The target is serine--tRNA ligase from a Flavobacteriales bacterium, possibly just one domain of it.

Target sequence: MGFIYSKEELMSRLSELRNKRDLIQKNRVEILKKYTRKTTQEKKEVEAGVQLYQLELQIEDVERRLEKLF

Starting binder sequence: GGLYVAPFGPGNLVFAISKEEDGKYRLWMVQADKNNNVTWIDTGEVSDSPEELLEIAERKAKEIDPDAKLIDFSLVLQ

A model of the two together, with the target as the first chain:
């Protein structure tokens, strides 16, 4: 019988990661409306960019694990 | 000041150049960890020339990933 993560646990994690990605993307738009200083906008965009890339790596890992289950 | 980015792969670590109050430029590394916390790391590179820092950034990027490319040449103007 071996130990495995359940499909439901992986799908829940995937949903969580996708929601966080979507929230960061939404916040990018709101930041451009909120802050008028170009340097502040650029700093926030750099931060969002590295965060989104890290999330994509995490999403891909969970997707690969789900594929192995089916 | 100004800020511009020289992204390279992987994109969870990029270089940024800030314009300091004294008119000099400073090179930073910007990185997200697995918890999505962003860290700005001072590389210690400072120059009167943002182009010099861009060259340094490209060299450092290729030491980390030989296939890294500088794909965003939009400078944050002063």
């Amino acid at each position: 019988m071996g130990f495995i993560y359940s499909k439901e646990e992986l799908m829940s994690r995937l949903s969580e990661l996708r929601n966080k990605r979507d929230l960061i993307q939404k916040n990018r738009v709101e930041i451009l409306k909120k802050y008028t200083r170009k340097t502040t906008q650029e700093k926030k965009e750099v931060e969002a960019g590295v965060q989104l890339y890290q999330l994509e790596l995490q999403i891909e890992d969970v997707e690969r694990r789900l594929e192995k289950l089916f | 000041g100004g800020l511009y980015v020289a992204p390279f792969g992987p994109g969870n670590l990029v270089f940024a150049i800030s314009k300091e109050e004294d008119g000099k430029y400073r090179l930073w590394m910007v990185q997200a960890d697995k918890n999505n916390n962003v860290t700005w790391i001072d590389t210690g590179e400072v120059s009167d020339s943002p182009e010099e820092l861009l060259e340094i950034a490209e060299r450092k990027a290729k030491e980390i990933d030989p296939d890294a490319k500088l794909i965003d040449f939009s400078l944050v103007l002063q």

All structures and effects described here come from computation, and none has been measured by experiment.

## Variant 1

Problem: Binder Gly2 grazes target Thr39, while binder Pro7 and Gly9 make no lasting contact. What does G2I+P7R+G9N do?

Solution: It comes out ahead in the prediction and becomes the parent sequence. The binder shifts, and the Ile2 backbone hydrogen-bonds to target Glu42. Arg7 and Asn9 both lie against target Tyr53, with Asn9 also hydrogen-bonding to it, and binder Asn35 and Asn36 reach target Lys20. Longer polar side chains probably suit the exposed tyrosine, though no swap is tested alone.

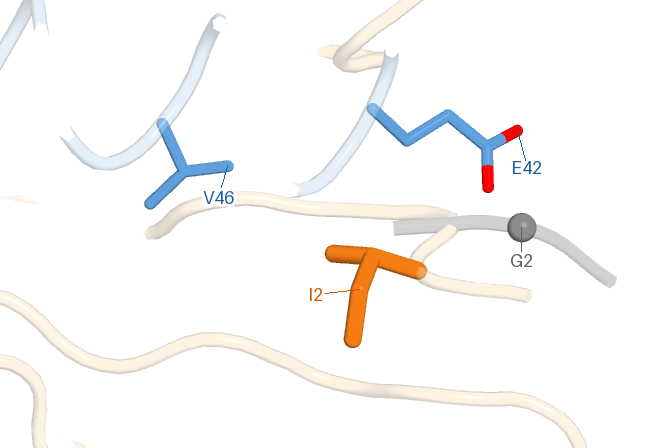
G2I near target Glu42 and Val46, with the old binder laid onto the new pose; close-ups show old side chains in gray, new ones in orange and target residues in blue. Each close-up shows one of several predicted models, with close polar atoms joined by dashes; a bond that most other predictions lack is treated as absent in the text.

## Variant 2

Problem: Binder Tyr4 is free of the target, Ala32 brushes target Val50 and Gln54, and the Asn35 backbone bonds to target Lys20. How does Y4K+A32V+N35D compare?

Solution: Predicted affinity is about the same, so the parent sequence stays. Lys4 is also free, and Val32 fits against target Val50, Gln51 and Gln54. However, Asp35 hardly reaches target Lys20, and binder Asn36 loses its bonds to target Lys20 and Gln58. Gains and losses may cancel.

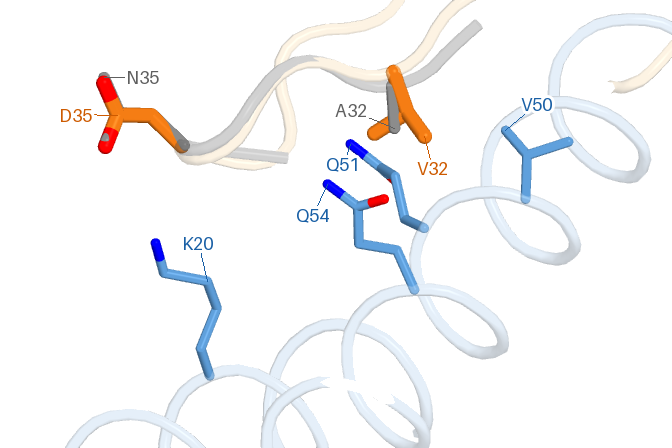
A32V+N35D with target Lys20, Val50, Gln51 and Gln54.

## Variant 3

Problem: Binder Asn12 touches target Tyr53, and Val38 touches target Glu47 and Gln51. Binder Trp40 covers target Lys43, Val46 and Glu47, bonding to the last, while Val76 meets target Glu42, Glu45 and Val46. What follows from N12Y+V38H+W40T+V76H?

Solution: The calculation strongly disfavors it, and the binder sits differently. Tyr12 loses contact, His38 skims target Gln54, Thr40 keeps only target Glu47, and His76 moves to target Tyr53. Threonine probably cannot replace tryptophan's broad ring.

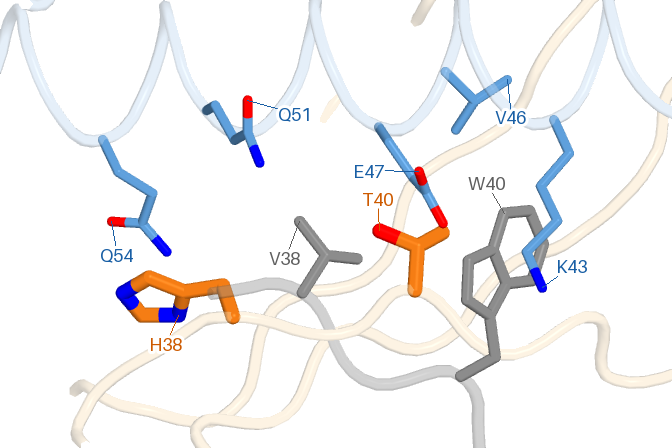
W40T+V38H with target Lys43, Val46, Glu47, Gln51 and Gln54.

## Variant 4

Problem: Binder Val14 rests on target Val50, and Leu77 on target Gln41 and Glu42. Binder Asn36 bonds to target Lys20, Gln51 and Gln58 and touches target Leu55. How does V14I+N36D+L77M fare?

Solution: Predicted affinity is much lower. Ile14 adds target Tyr53, and Asp36 forms a salt bridge with target Lys20 but leaves Leu55 and Gln58. Met77 detaches, and binder residues 34 and 35 lose their backbone bonds. The new charge pair apparently cannot repay these losses.

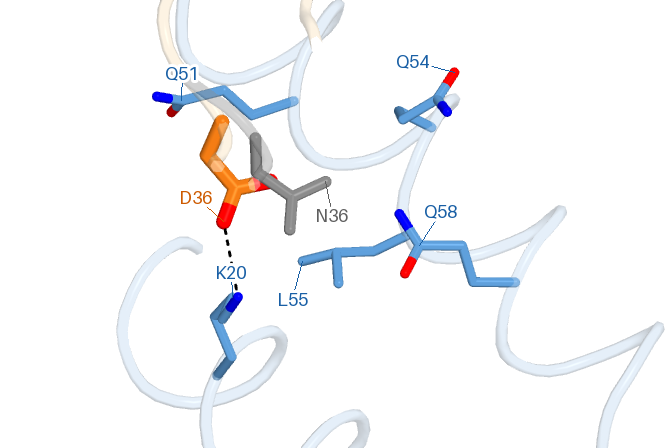
N36D with target Lys20, Gln51, Gln54, Leu55 and Gln58.

## Variant 5

Problem: Binder Val5 touches target Val46, and Arg7 target Tyr53. On the fourth strand, binder Asn36 contacts target Lys20, Gln51, Leu55 and Gln58, and Val38 target Glu47 and Gln51. What about V5P+R7A+N36Q+V38T?

Solution: It finishes level in the prediction, leaving the parent sequence in place. Pro5 and Ala7 make only faint contact, but binder Leu3 engages target Glu42 and Lys43 in a shifted pose. Gln36 holds target Gln51 and Leu55, and Thr38 keeps valine's partners, plausibly because both resemble the residues they replace.

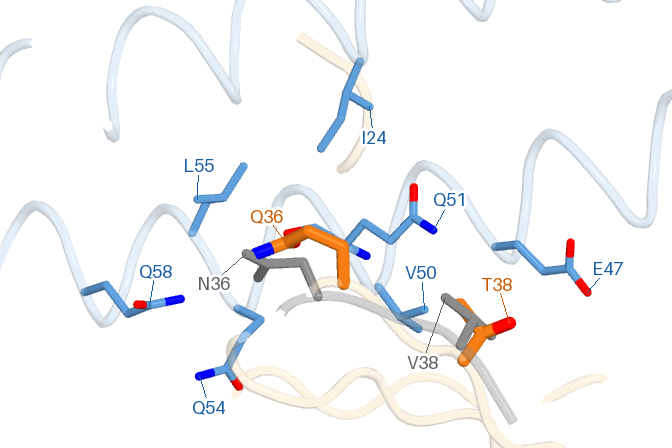
N36Q+V38T with target Glu47, Val50, Gln51, Leu55 and Gln58.

## Variant 6

Problem: The backbones of binder Ile2 and Lys34 bond to target Glu42 and Gln58, respectively. Binder Val30 touches target Val46 and Val50, and Val38 target Glu47 and Gln51. What does I2Q+V30I+K34N+V38E do?

Solution: It falls far behind in the prediction, with no reliable placement of the binder. Repulsion between Glu38 and target Glu47 is one possible cause.

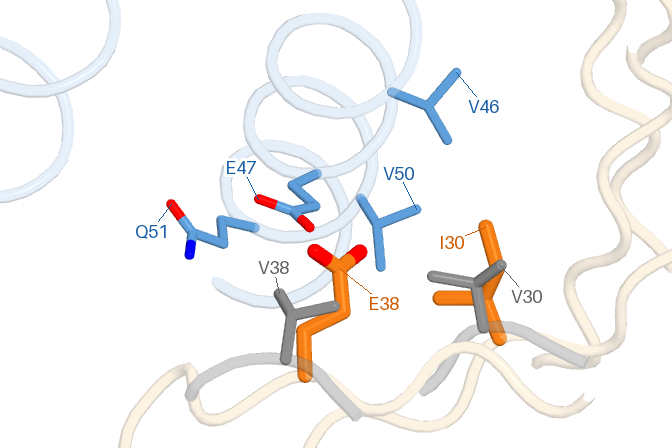
V38E+V30I with target Val46, Glu47, Val50 and Gln51.

## Variant 7

Problem: Binder Lys34, Asn35 and Asn36 together hydrogen-bond to target Lys20, Gln51 and Gln58, and binder Val38 lies on target Glu47 and Gln51. Does K34R+N35D+N36R+V38G help or hurt?

Solution: It is expected to hurt badly. Arg34 and Asp35 lose contact, Arg36 keeps only a backbone bond to target Gln51, and Gly38 scarcely meets target Glu47. Glycine probably removes needed packing, and arginine may be unwelcome near target Lys20.

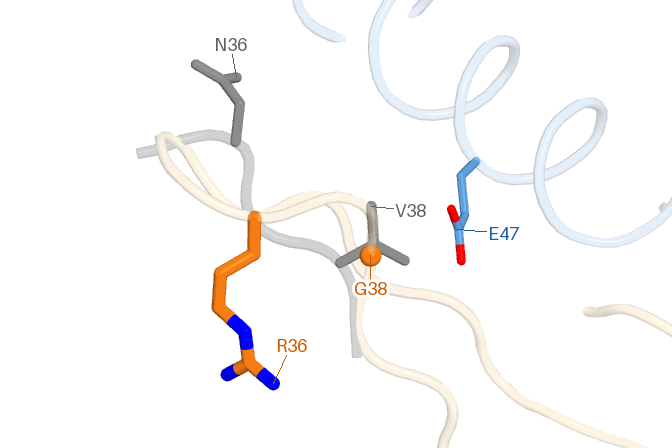
N36R+V38G with target Glu47, the old binder laid onto the new pose.

## Variant 8

Problem: Binder Ile2 bonds to target Glu42 through its backbone, and Phe15 has no lasting contact. Binder Ala32 brushes target Val50 and Gln54, while Leu77 touches target Gln41 and Glu42. How does I2T+F15Y+A32V+L77Y compare?

Solution: Predicted affinity is higher, and this becomes the parent sequence. Thr2 adds a side-chain bond to target Glu42, Tyr15 stays free, and Val32 meets target Gln51 and Gln54. Tyr77 spreads over target Leu32, Gln41, Glu42 and Glu45, bonding to Glu45. Binder Asn36 gives up its bonds to target Lys20 and Gln58. Hydroxyls donating to glutamates, along with the wider ring, may explain the gain, but the credit is shared.

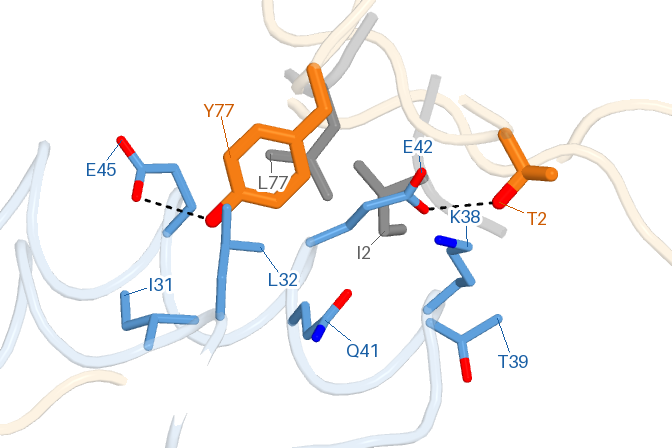
L77Y+I2T with target Leu32, Thr39, Gln41, Glu42 and Glu45.

## Variant 9

Problem: Binder Arg7 lies on target Tyr53, the Lys34 backbone bonds to target Gln58, and Tyr77 spans target Leu32, Gln41, Glu42 and Glu45. What follows from R7L+K34A+Y77M?

Solution: The calculation disfavors it. Leu7 lets go of the target, while Ala34 keeps the backbone bond. Met77 touches the same residues as tyrosine but makes no hydrogen bond to target Glu45, which may be part of the cost.

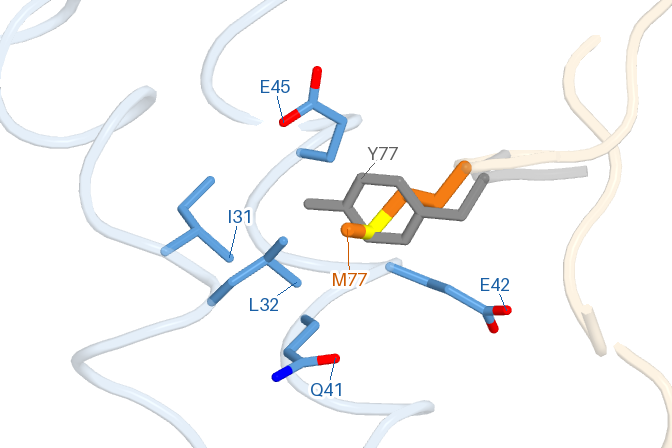
Y77M with target Leu32, Gln41, Glu42 and Glu45.

## Variant 10

Problem: Binder Leu3 touches target Glu42, Val5 target Val46, and Val76 target Glu42 and Glu45. Binder Tyr77 reaches target Leu32 and bonds to Glu45. How does L3F+V5I+V76A+Y77L fare?

Solution: It comes out behind in the prediction. Phe3 adds target Lys43 and Ile5 keeps target Val46, but Ala76 loses target Glu45, and Leu77 gives up both target Leu32 and the hydrogen bond. Shrinking this loop's side chains seems to outweigh the added contact.

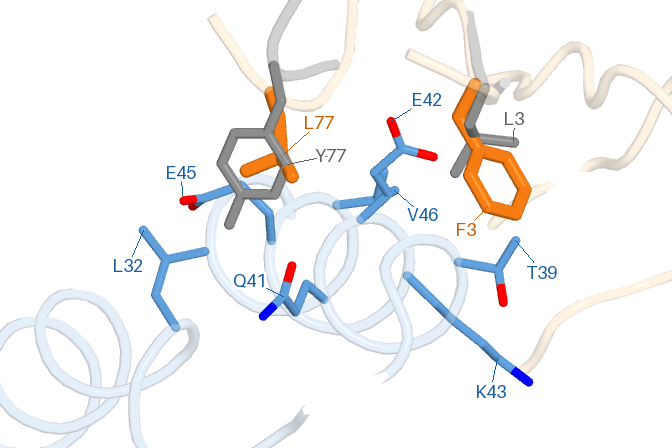
Y77L+L3F with target Leu32, Gln41, Glu42, Lys43 and Glu45.

## Variant 11

Problem: Binder Val5 touches target Val46, Asn9 bonds to target Tyr53, Trp40 covers target Lys43, Val46 and Glu47, and Val76 meets target Glu42 and Glu45. What does V5I+N9M+W40Y+V76Y do?

Solution: Predicted affinity is far lower, and the model finds no trustworthy arrangement. Methionine lacks asparagine's hydrogen-bonding amide and tyrosine is shaped differently from tryptophan, but the cause cannot be pinned down.

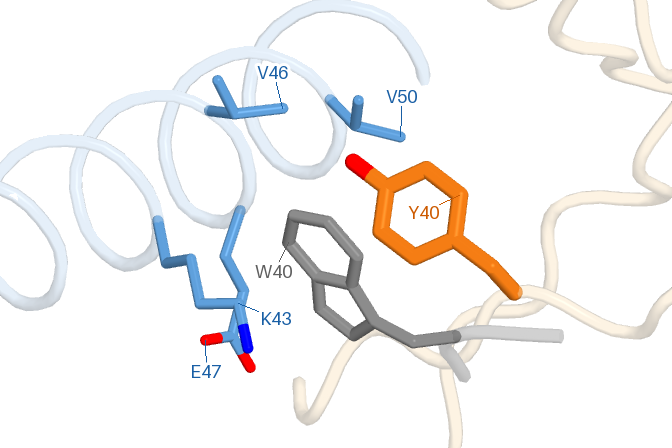
W40Y with target Lys43, Val46, Glu47 and Val50.

## Variant 12

Problem: Binder Val5 rests on target Val46, Asn36 contacts target Lys20, Gln51 and Leu55, and Tyr77 bonds to target Glu45. What about V5L+N36Y+Y77M?

Solution: This is expected to hurt greatly. Leu5 keeps its partner, and Tyr36 gains target Gln54 and a bond to Gln58. Yet Met77 only grazes target Glu42, and binder Thr2 and Lys34 lose their hydrogen bonds. The bulkier side chains may unseat the rest of the interface.

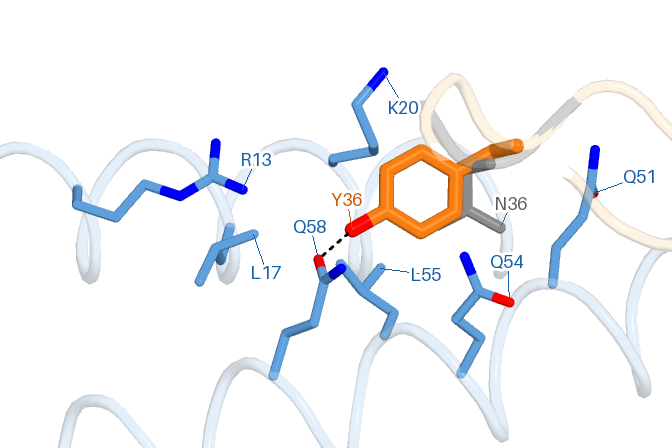
N36Y with target Lys20, Gln51, Gln54, Leu55 and Gln58.

## Variant 13

Problem: Binder Asn9 bonds to target Tyr53, and Trp40 to target Glu47. Binder Val32 and Val38 together cover target Glu47, Val50, Gln51 and Gln54. How does N9V+V32S+V38Y+W40Q compare?

Solution: It trails far behind in the prediction, in a different pose. Val9 and Ser32 lose contact, Tyr38 meets target Val50 and Gln54, and Gln40 touches target Val46, Glu47 and Val50 without hydrogen-bonding. The sheet probably no longer matches the target helix.

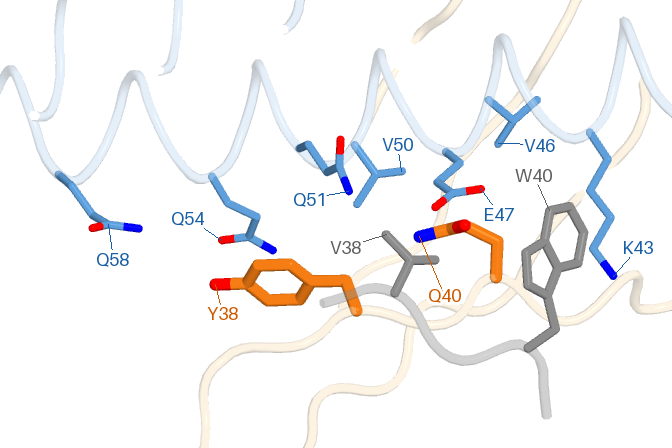
W40Q+V38Y with target Lys43, Val46, Glu47, Val50, Gln51 and Gln54.

## Variant 14

Problem: Binder Thr2 bonds to target Glu42, Val76 touches target Glu42 and Glu45, and Tyr77 bonds to Glu45. Does T2K+V76Y+Y77H help or hurt?

Solution: It is strongly disfavored by the calculation. Lys2 finds no partner despite the acidic surface, Tyr76 lies on target Glu42 and Val46, and His77 only skims Glu42. Well-placed hydroxyls seem to matter more here than opposite charge.

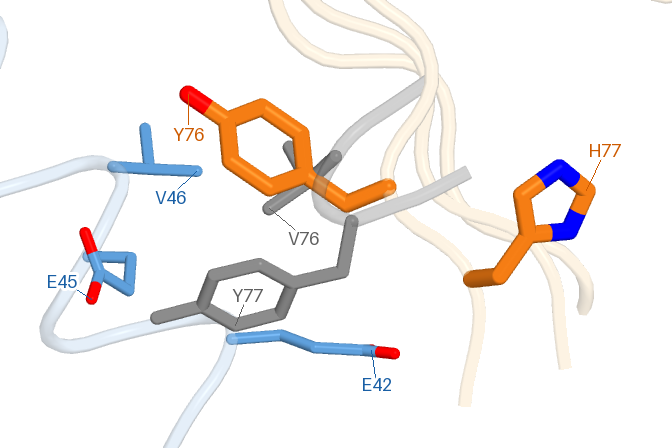
Y77H+V76Y with target Glu42, Glu45 and Val46, the old binder laid onto the new pose.

## Variant 15

Problem: The backbones of binder Asp33 and Lys34 bond to target Gln54 and Gln58, respectively, and binder Tyr77 spans target Leu32, Gln41, Glu42 and Glu45. What follows from D33L+K34F+Y77I?

Solution: Predicted affinity is lower. Leu33 and Phe34 lose contact, binder Asn35 releases target Lys20, and Ile77 keeps only target Gln41 and Glu42. The greasy replacements may reshape the turn that presents those backbone bonds.

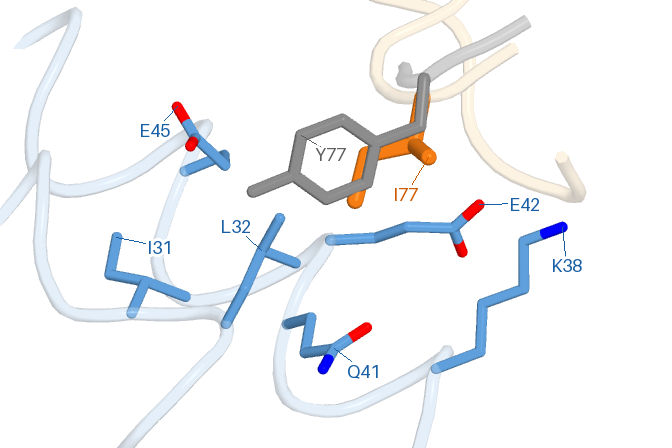
Y77I with target Leu32, Gln41, Glu42 and Glu45.

## Variant 16

Problem: Binder Asn35 bonds to target Lys20, and Asn36 to target Gln51. Binder Val38 touches target Glu47, Val50 and Gln51, and Val76 target Glu42 and Glu45. How does N35D+N36I+V38K+V76K fare?

Solution: The calculation puts it far behind and cannot place the binder with confidence. Lysines near the target's glutamates might look attractive, but they may fit poorly where compact valines sit.

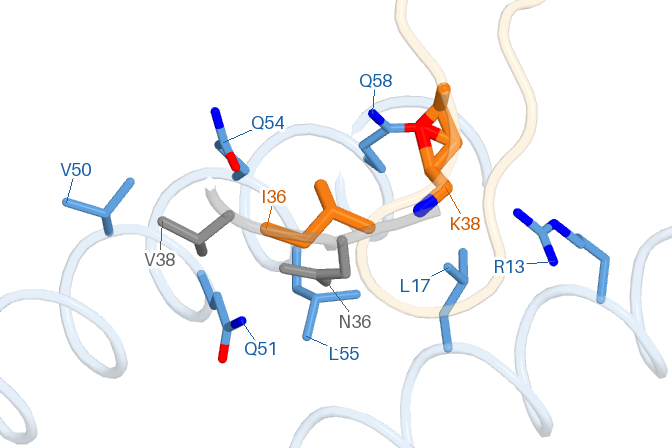
N36I+V38K with target Val50, Gln51, Gln54, Leu55 and Gln58.

## Variant 17

Problem: Binder Leu3 touches target Glu42, Asn9 bonds to target Tyr53, and Val38 lies on target Glu47, Val50 and Gln51. What does L3Q+N9A+V38Y do?

Solution: It is expected to hurt severely, and no dependable pose emerges. Ala9 has no side-chain group for hydrogen bonding, and Tyr38 may be too large for its site.

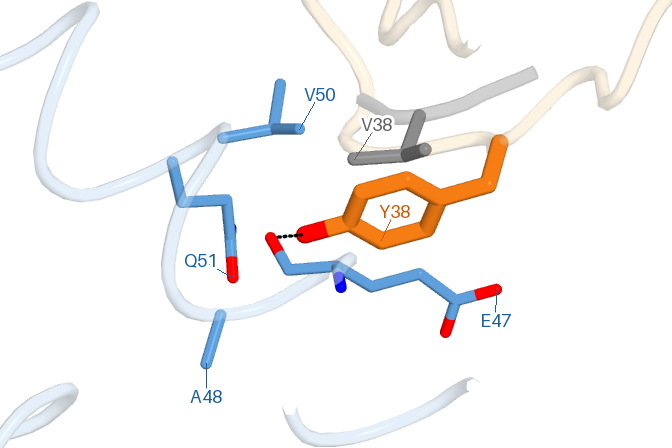
V38Y with target Glu47, Ala48, Val50 and Gln51.

## Variant 18

Problem: Binder Leu3 touches target Glu42, Val30 target Val46 and Val50, and Val32 target Gln51 and Gln54. Binder Tyr77 bonds to target Glu45. What about L3E+V30W+V32T+Y77K?

Solution: Predicted affinity drops sharply, and the binder's position is uncertain. Glu3 could repel target Glu42 and Trp30 could crowd the target's valines, though neither effect is isolated.

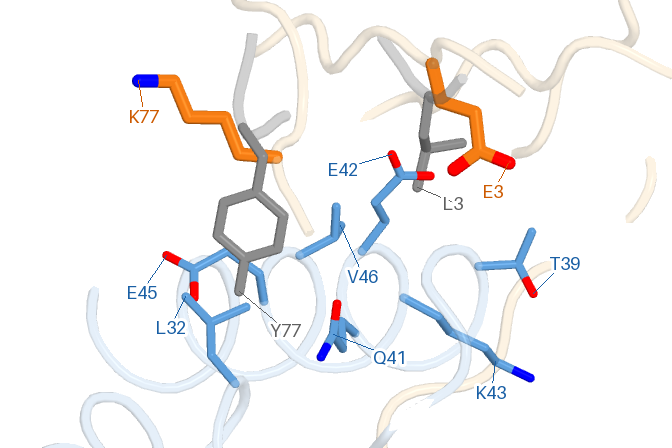
Y77K+L3E with target Leu32, Gln41, Glu42, Lys43 and Glu45, the variant laid onto the earlier design's pose.

## What the predictions favor

The best design is variant 8, which carries G2T+P7R+G9N+F15Y+A32V+L77Y relative to the start. It comes out far ahead of the starting binder in the prediction, with a confidently modelled interface.

Final binder sequence: GTLYVARFNPGNLVYAISKEEDGKYRLWMVQVDKNNNVTWIDTGEVSDSPEELLEIAERKAKEIDPDAKLIDFSLVYQ

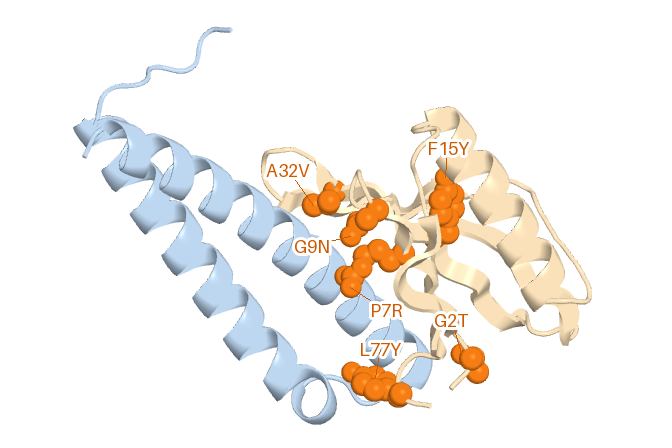
The final complex, with the target in pale blue, the binder in pale orange and side chains that differ from the start as orange spheres.

Because swaps always come in groups, the preferences at single positions are inferences. The predictions favor a sheet of compact hydrophobic side chains, binder Val5, Val14, Val30, Val32 and Val38, against the target helix around Val46 and Val50, with binder Trp40 covering target Lys43, Val46 and Glu47. Binder position 38 appears to need valine's size, as only threonine is tolerated in its place.

Around this core, the calculation favors neutral hydrogen bonders: binder Thr2 for target Glu42, Tyr77 for target Glu45 and Leu32, and Asn9, helped by Arg7, for target Tyr53. It also favors a polar turn at binder residues 33 to 35, followed by an amide at 36, facing target Lys20, Gln51, Gln54 and Gln58.

The changes to avoid, going by the predictions, are replacing binder Trp40, Tyr77 or Asn9, putting bulk or charge at binder positions 36, 38 or 76, and making the turn greasy.